Engineer: The target is glutaredoxin from an unclassified Vulcanisaeta: MIRKVIVITKDWDYLRSDLELLCERLIKSNVECEMRDLDDTESRQLVIRYGIENGIVRIPQIYVIKDGNIKRMHYEITKDVRLNVDSLIINIMNEVCSRE

The starting binder is a nanobody, numbered sequentially along its chain: EVQLVESGGGLVQPGGSLRLSCAASGVTSGVYTMGWFRQAPGKGREFVATHFIDGNVGRTNYADSVKGRFTISRDNAGNSVYLQMNSLRAEDTAVYYCLFARLDYNGHAFGPEYWGQGTQVTVSS

Backbone model:
């Protein structure tokens, strides 16, 4: 069973340290997590298919890949301009453990 | 086009203070972030502080390594941000860059980011 999370962003993303924490915690929970640059070829394939909303590309983008199925995860940014890592991990783990 | 000009860098002894300024021009209304990143020789660019701007409301975020020592602030009139740097240490030596990026109302970055030219900060005894 392949369970992987892809985080697509840029090196200047102000949320980068929070995203690194997210990946660290996922890896500790036996979920692969990889951070990719928006300009990488493989990132472009995901963004073109799933990552454009009303003609706009936003970052970061977070994808769960489970046995060939791809889902883009939604997340919230807190009032103190941080990623809500706890909430996002819960939602990711629910997706990774769901039956498809 | 947004243009950013940093100033205020220099040579300072450990424990000293510097104040960096970043003046932005070409900024239209909206939600955006301005902030400071730094790069030491041979290292990747590192987050220092951001000031999230949504109309009259500003929010700040700091890297753990600078909390309690650095303070980001804003000038309403000139679209300028400042970085007050106190209790400077040798490891703070870097080129400091100002960043501007547009955000949507939920805080997601989109469109092109803008960088200043950088200003050198050197902390040496």
């Amino acid at each position: 069973m392949i369970r992987k999370v892809i985080v697509i962003t840029k090196d200047w993303d102000y949320l980068r340290s929070d995203l690194e924490l997210l990946c660290e915690r996922l890896i500790k929970s036996n979920v692969e997590c990889e951070m990719r640059d928006l300009d990488d070829t493989e990132s472009r394939q995901l963004v073109i298919r799933y990552g454009i909303e009303n003609g706009i590309v936003r970052i970061p983008q977070i994808y769960v890949i489970k046995d060939g199925n791809i889902k883009r995860m939604h997340y919230e940014i807190t009032k103190d301009v941080r990623l809500n890592v706890d909430s996002l991990i819960i939602n990711i783990m629910n997706e990774v453990c769901s039956r498809e | 086009e947004v243009q950013l000009v940093e100033s205020g860098g220099g040579l300072v002894q450990p424990g000293g203070s510097l104040r960096l300024s970043c003046a932005a021009s070409g900024v239209t209304s909206g939600v955006y972030t301005m902030g400071w990143f730094r790069q030491a020789p041979g290292k990747g660019r590192e987050f220092v502080a951001t000031h999230f701007i949504d109309g009259n409301v500003g929010r700040t975020n700091y890297a753990d390594s600078v909390k309690g020592r650095f303070t980001i602030s804003r000038d309403n009139a000139g679209n300028s941000v400042y970085l007050q740097m106190n209790s400077l240490r040798a490891e703070d030596t870097a080129v400091y860059y100002c960043l501007f990026a547009r955000l949507d109302y939920n805080g997601h970055a989109f469109g092109p980011e803008y960088w200043g030219q950088g200003t050198q900060v050197t902390v040496s005894s």

How does it sit?

Analyst: All structures and binding effects here are computed predictions, not measurements. The binder's Phe37, Leu99, Ala101, Ala109, Glu113 and Trp115 surround target Trp12, while its Thr50 and Leu103 meet target Tyr14. In CDR3, Ala109 pairs backbones with target Ile59. Salt bridges join binder Asp104 to target Arg58, and binder Arg45 to target Asp11.

Engineer: If the binder carried T33Y+F52Y+G107A+F110Y, would binding get stronger?

Analyst: No, it is predicted to weaken greatly. The original residues, spread over all three CDRs, reach target Tyr14, Val81, Ile56 and Arg58. The variant has no reliable pose, so its contacts cannot identify a culprit.

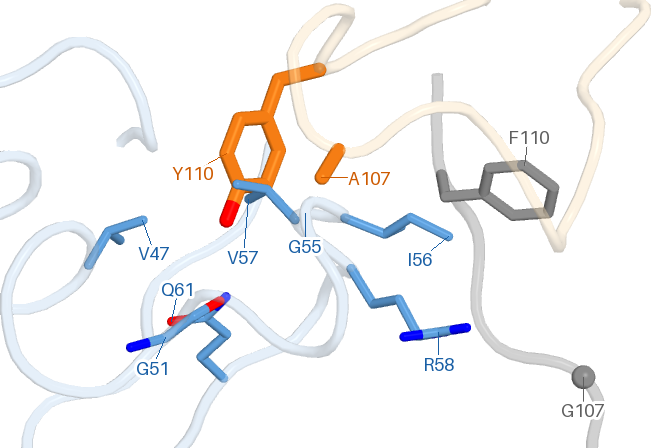
F110Y and G107A are overlaid on the earlier pose near target Ile56 and Arg58, with old side chains gray, new ones orange and target residues blue. In every panel, a dashed line is a polar contact in that particular model; only those that persist from model to model count as bonds in the text.

Engineer: Is the effect of T50D+L99R+L103Q+G111F on affinity positive, negative, or null?

Analyst: Strongly negative, in the prediction, and the binder's placement becomes uncertain. Charged or polar groups replace CDR2 and CDR3 side chains lying against target Trp12 and Tyr14, which may spoil that packing.

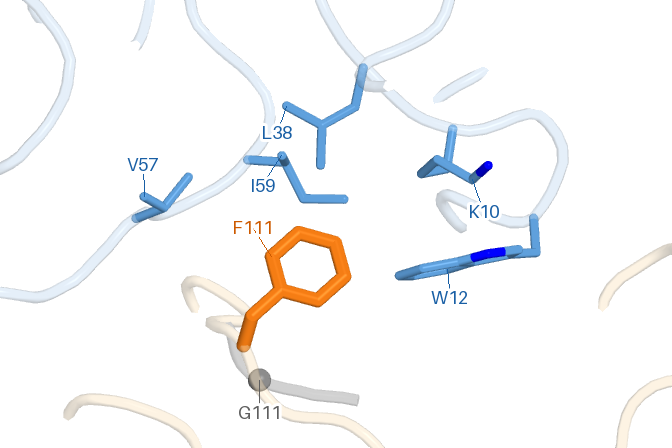
G111F is shown with target Trp12, Leu38 and Val57.

Engineer: Is this binder improved by R59Y+G107Y+H108W+E113L?

Analyst: It appears not; predicted binding worsens sharply, with no dependable pose. The substitutions remove side chains that hydrogen-bond from CDR2 to target Lys79 and from CDR3 to target Trp12, though added bulk could also matter.

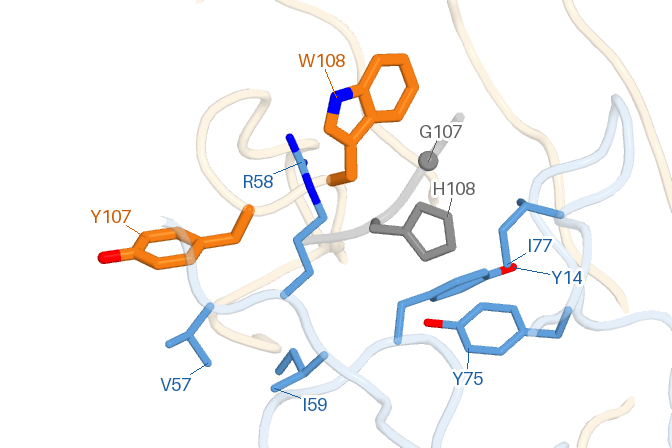
H108W and G107Y appear with target Tyr14, Arg58 and Tyr75.

Engineer: Would G111W strengthen binding?

Analyst: No, it is expected to weaken. Gly111 in CDR3 only grazes target Val57, whereas tryptophan reaches target Trp12, Leu38 and Ile59. But the pose shifts and binder Gly107 loses its backbone hydrogen bond to target Tyr14, so the new packing may cost more than it gains.

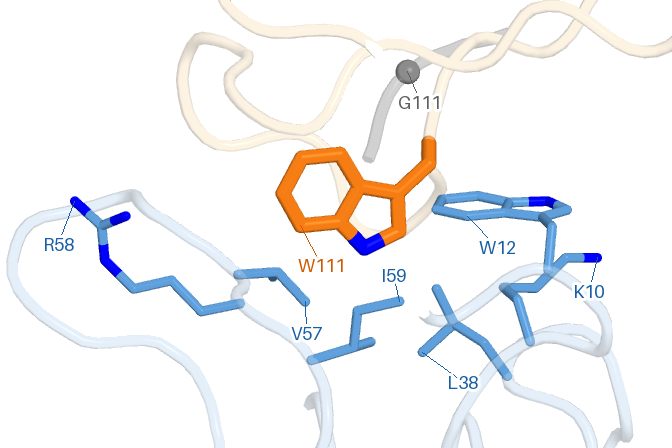
G111W is shown near target Trp12, Leu38 and Ile59, with the old binder laid onto the new pose.

Engineer: What effect does T50V+H108Q+F110D+E113I have on affinity?

Analyst: A large negative one is predicted, without a trustworthy pose. CDR3 gives up the rings that lie against target Ile56, Arg58 and Tyr75, plus its hydrogen bond to target Trp12. Any of these losses might contribute.

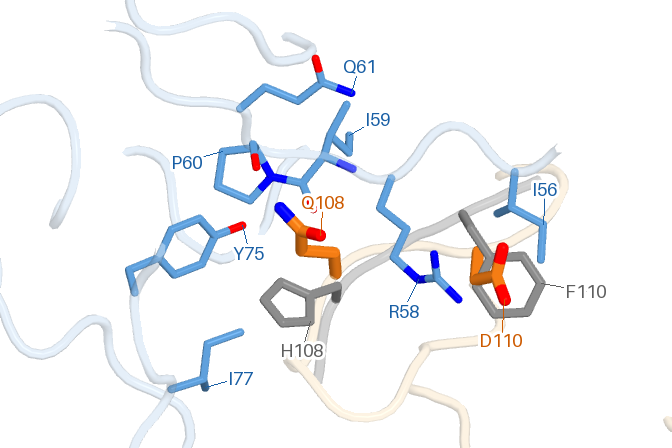
H108Q and F110D are overlaid on the earlier pose near target Ile56, Arg58 and Tyr75.

Engineer: Does T28K+T33I+N106R+H108I improve the binder?

Analyst: It appears so in the prediction, and this becomes the incumbent. In CDR1, Lys28 makes no lasting contact, but Ile33 packs against target Trp12 and Tyr14, where threonine only brushed the latter. In CDR3, Ile108 keeps histidine's contacts with target Arg58 and Tyr75 but not Ile77, and Arg106 brings a like charge near that arginine. The added hydrophobic packing plausibly helps, though no substitution is isolated.

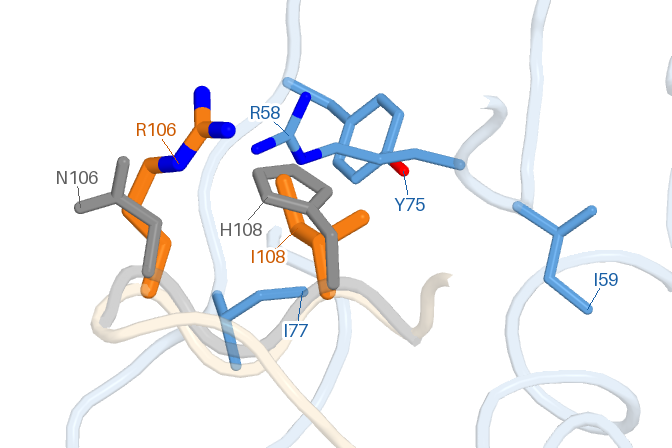
H108I and N106R appear with target Arg58, Tyr75 and Ile77.

Engineer: If the incumbent carried G107F+G111W, would it bind more strongly?

Analyst: No, modelled binding is much weaker, with no credible pose. Two CDR3 glycines, beside target Tyr14 and Val57, acquire large rings that this loop may struggle to accommodate.

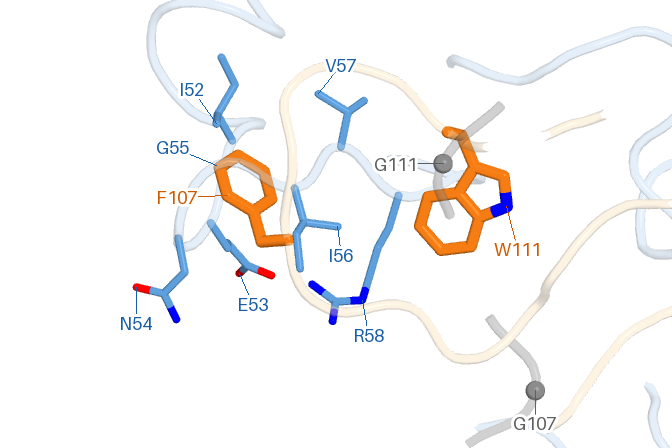
G111W and G107F are overlaid on the earlier pose near target Ile56, Val57 and Arg58.

Engineer: Is G111W alone positive, negative, or null on this incumbent?

Analyst: Strongly negative for predicted affinity. Replacing the glycine beside target Val57 is enough to leave the pose unresolved in this background.

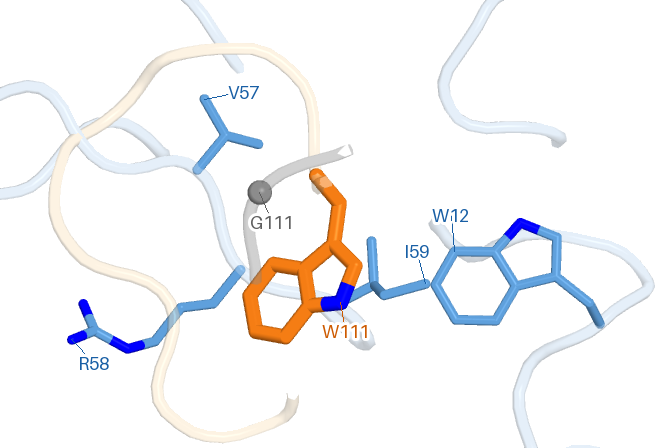
G111W is overlaid on the earlier pose near target Trp12 and Val57.

Engineer: Is the binder improved by G55N+F110Y?

Analyst: The prediction says so, and both carry forward. Position 55 in CDR2 stays without steady contact, and Tyr110 in CDR3 covers target Ile56 and Arg58 as phenylalanine did. Elsewhere, binder Phe52 gains target Tyr14, and binder Arg59 gains a salt bridge to target Asp18 and a hydrogen bond to the backbone of target Val81. The benefit may be indirect.

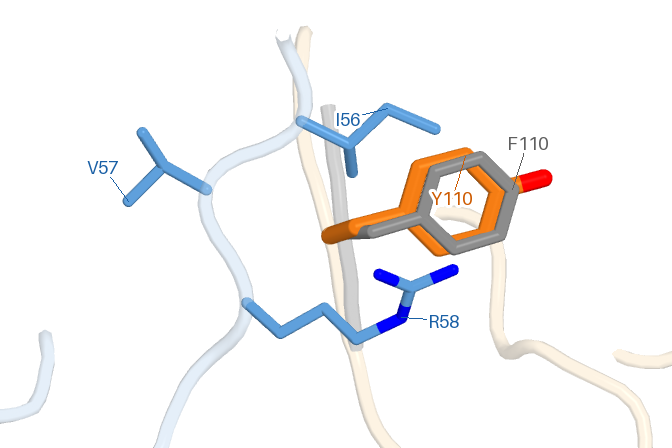
F110Y is shown with target Ile56, Val57 and Arg58.

Engineer: Would G107F make binding stronger?

Analyst: No, it is predicted to weaken severely. The glycine bonds to target Tyr14 through its backbone. A ring might disturb that arrangement in the present loop, but no reliable pose confirms it.

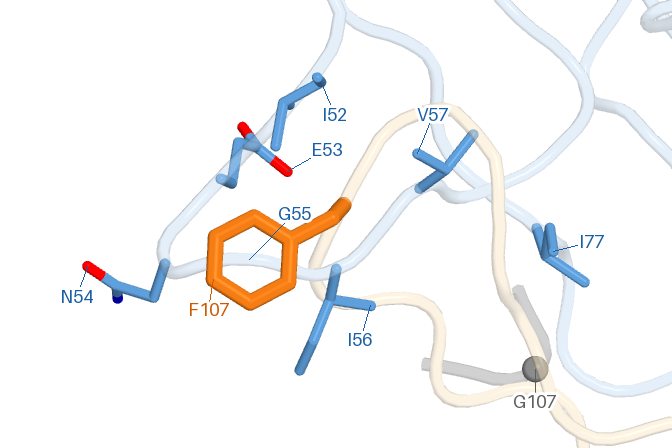
G107F is overlaid on the earlier pose near target Ile56, Val57 and Ile77.

Engineer: Which way does Y110V move affinity?

Analyst: Downward, as computed. Tyrosine rests against target Ile56 and Arg58, while the shorter valine hardly reaches them, probably leaving that surface poorly covered.

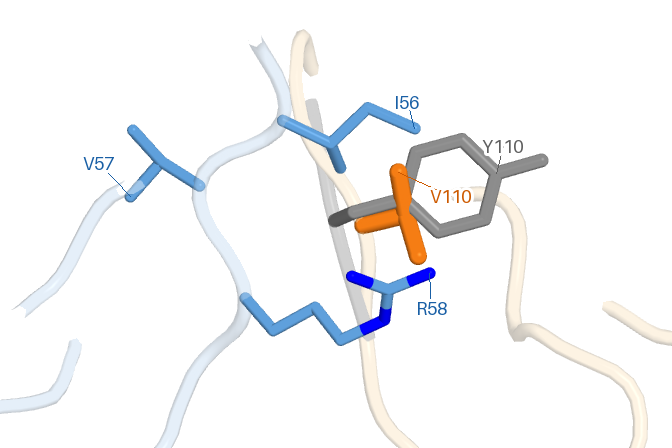
Y110V appears with target Ile56, Val57 and Arg58.

Engineer: Is I108T+A109M an improvement?

Analyst: It appears not; predicted binding is far worse. Both CDR3 positions keep their partners, and Met109 adds target Asp13 and Tyr14. The contacts do not explain the decline.

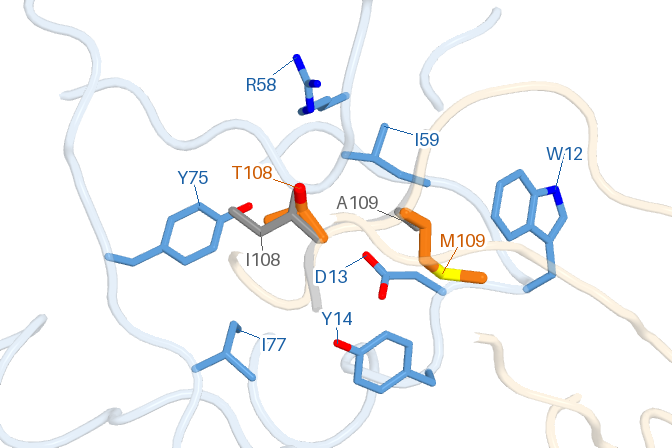
A109M and I108T are shown with target Trp12, Tyr14, Arg58 and Ile59.

Engineer: If the binder carried V57G+R106D, would binding strengthen?

Analyst: No, it is expected to weaken. Asp106 removes the like charge near target Arg58, but the binder's own Val57, in CDR2, no longer covers target Val81, and binder Arg59 loses its bonds to target Asp18 and Val81. Those losses may outweigh any electrostatic relief.

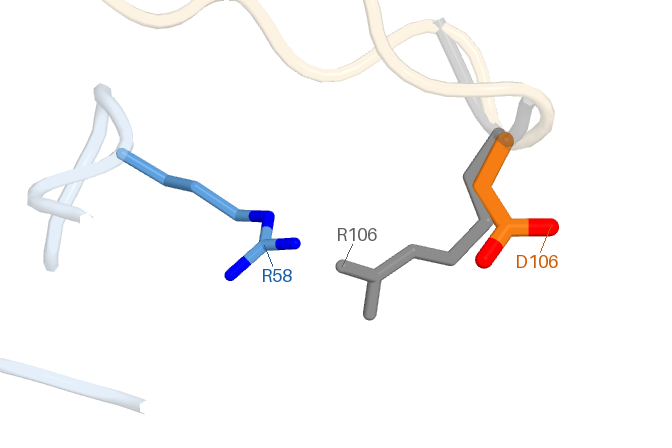
R106D is shown with target Arg58.

Engineer: Is the effect of I33V+F52W+L99H+D104A positive, negative, or null?

Analyst: Heavily negative, by prediction. Binder Trp52 and His99 keep the earlier partners, but Val33 loses target Tyr14 and Ala104 cannot form the salt bridge to target Arg58. The bridge to target Asp11 also disappears, so lost charge pairing is one plausible cause.

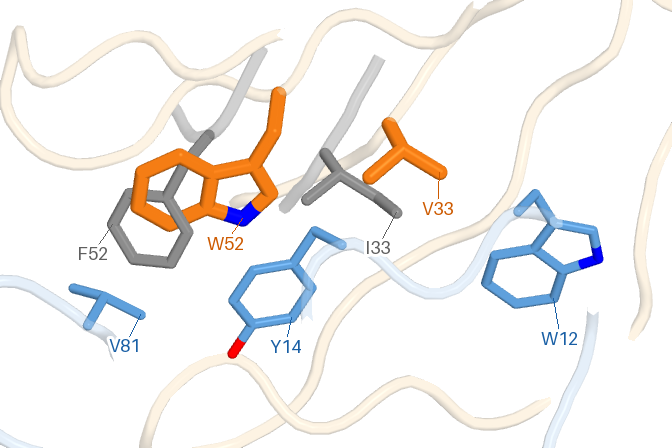
F52W and I33V appear with target Trp12, Tyr14 and Val81.

Engineer: Does F52Q improve the binder?

Analyst: It appears not; modelled binding worsens. This CDR2 phenylalanine spans target Tyr14 and Val81, while glutamine retains only the valine, suggesting that aromatic packing against the tyrosine is useful.

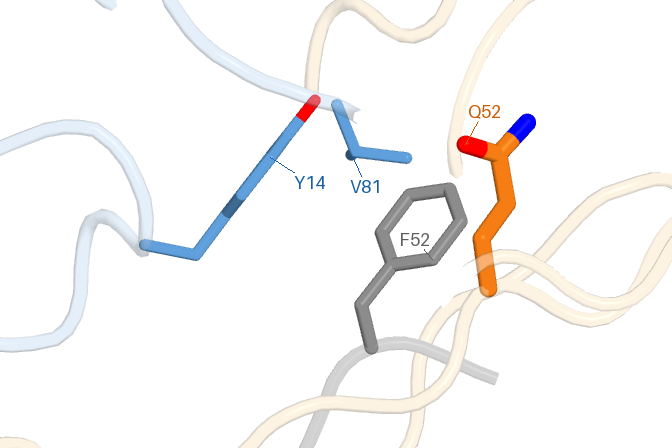
F52Q is shown with target Tyr14 and Val81.

Engineer: Would binding get stronger with G107S?

Analyst: No, a large drop is predicted. The pose shifts, the backbone bond to target Tyr14 goes, and binder Asp104 loses its salt bridge to target Arg58. Even a small side chain here can apparently rearrange CDR3.

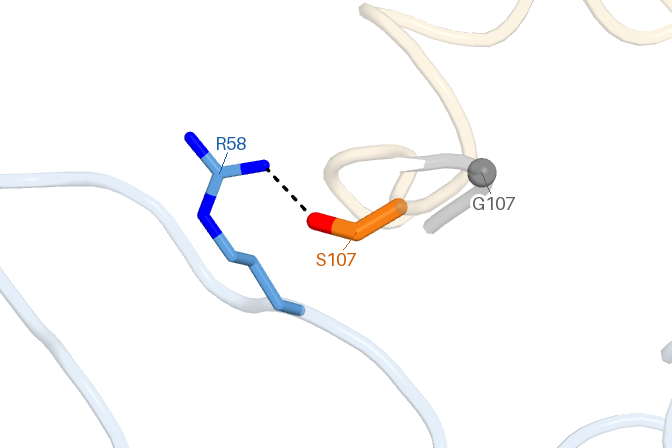
G107S is shown near target Arg58, with the old binder laid onto the new pose.

Engineer: What is the effect of I53R on affinity?

Analyst: Positive, as predicted, and it joins the incumbent. Neither residue at this CDR2 position steadily touches the target. However, binder Arg59 gains packing against target Tyr14, and binder Glu113 forms a salt bridge with target Lys10, suggesting an indirect effect.

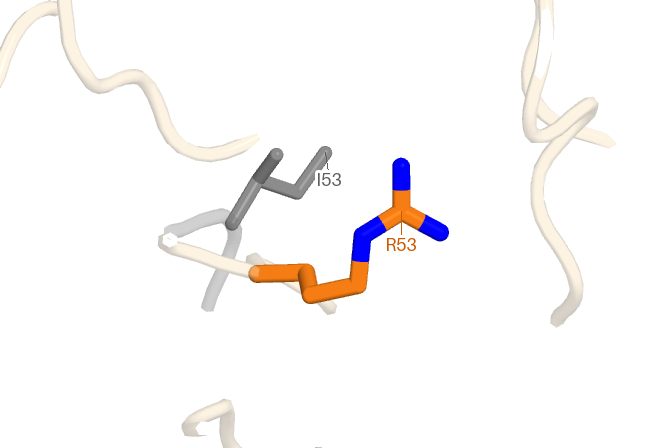
I53R is shown with no target residue close enough to draw.

Engineer: Is the binder improved by Y110L?

Analyst: It appears not; computed binding falls steeply. Leucine abandons target Ile56 and Arg58 for Trp12 and Leu38, and pairs backbones with target Val57. The new contacts apparently fail to repay those lost.

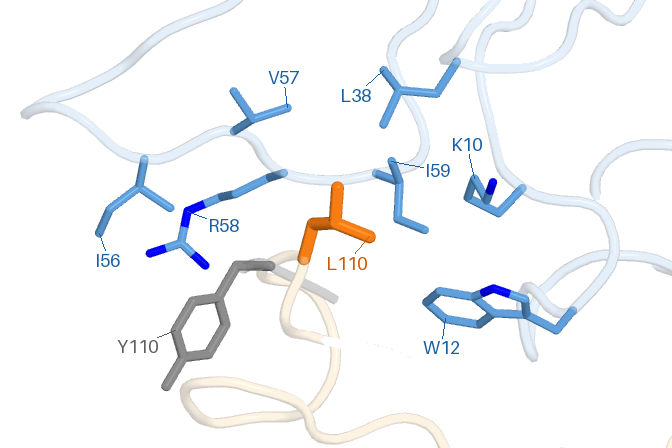
Y110L appears with target Trp12, Leu38, Ile56 and Arg58.

Engineer: If the binder carried G107F+Y110V+G111W, would binding get stronger?

Analyst: Yes, it is predicted to strengthen, and all three are kept. Phe107 retains the backbone bond to target Tyr14 and reaches target Val81, which binder Val57 releases. Val110 gives up most of tyrosine's packing, while Trp111 lies against target Leu38 and Val57 and pairs backbones with the latter. Each substitution hurt alone on earlier incumbents. Perhaps shrinking position 110 lets the loop fit both rings, although Arg53 is also new since those variants.

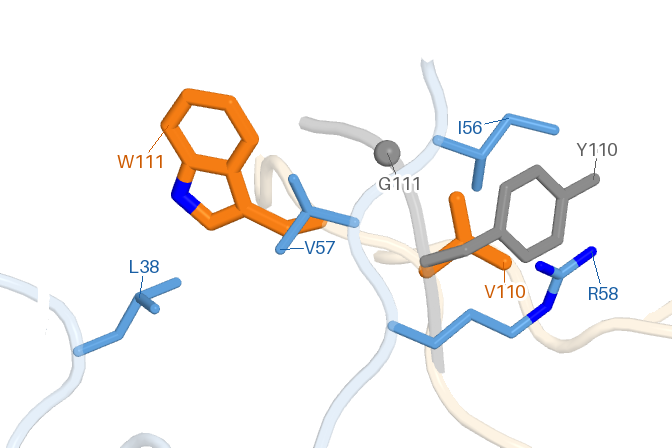
Y110V and G111W are shown with target Leu38, Ile56, Val57 and Arg58.

Engineer: Which design is best overall?

Analyst: That last variant, with a confident interface and far better predicted binding than the start: EVQLVESGGGLVQPGGSLRLSCAASGVKSGVYIMGWFRQAPGKGREFVATHFRDNNVGRTNYADSVKGRFTISRDNAGNSVYLQMNSLRAEDTAVYYCLFARLDYRFIAVWPEYWGQGTQVTVSS

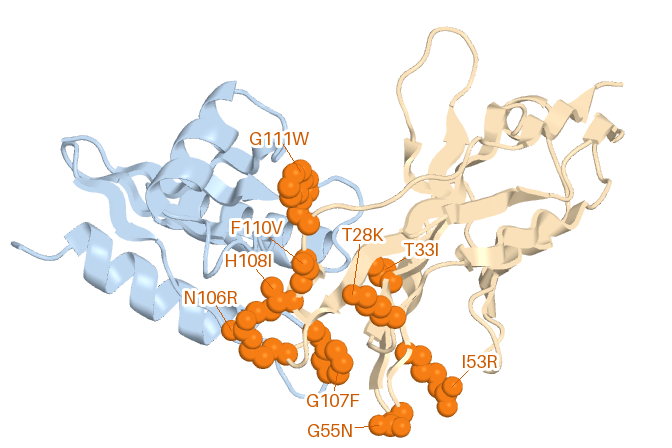
The final complex shows the target in pale blue and the binder in pale orange, with side chains changed from the start as orange spheres.

Engineer: What does this target want from a binder?

Analyst: The predictions favor hydrophobic cover for target Trp12 and Tyr14, supplied by binder Ile33, Phe37, Leu99, Ala101 and Leu103, with an aromatic ring at 52. Binder Ile108 covers target Arg58 and Tyr75, while Ala109 and Trp111 pair backbones with target Ile59 and Val57. Around this core, the favored design has salt bridges from binder Arg45, Arg59 and Asp104 to target Asp11, Asp18 and Arg58 respectively, and hydrogen bonds from binder Glu113 to target Trp12 and from the backbone of 107 to target Tyr14.

They disfavor glutamine at 52, along with variants that put polar groups in the core, enlarge Ala109 or remove Asp104, though that evidence comes from combined substitutions. Binder positions 107, 110 and 111 are best treated as a unit. With glycines at 107 and 111, position 110 prefers an aromatic side chain, while large rings at those two sites are favored only together with valine at 110.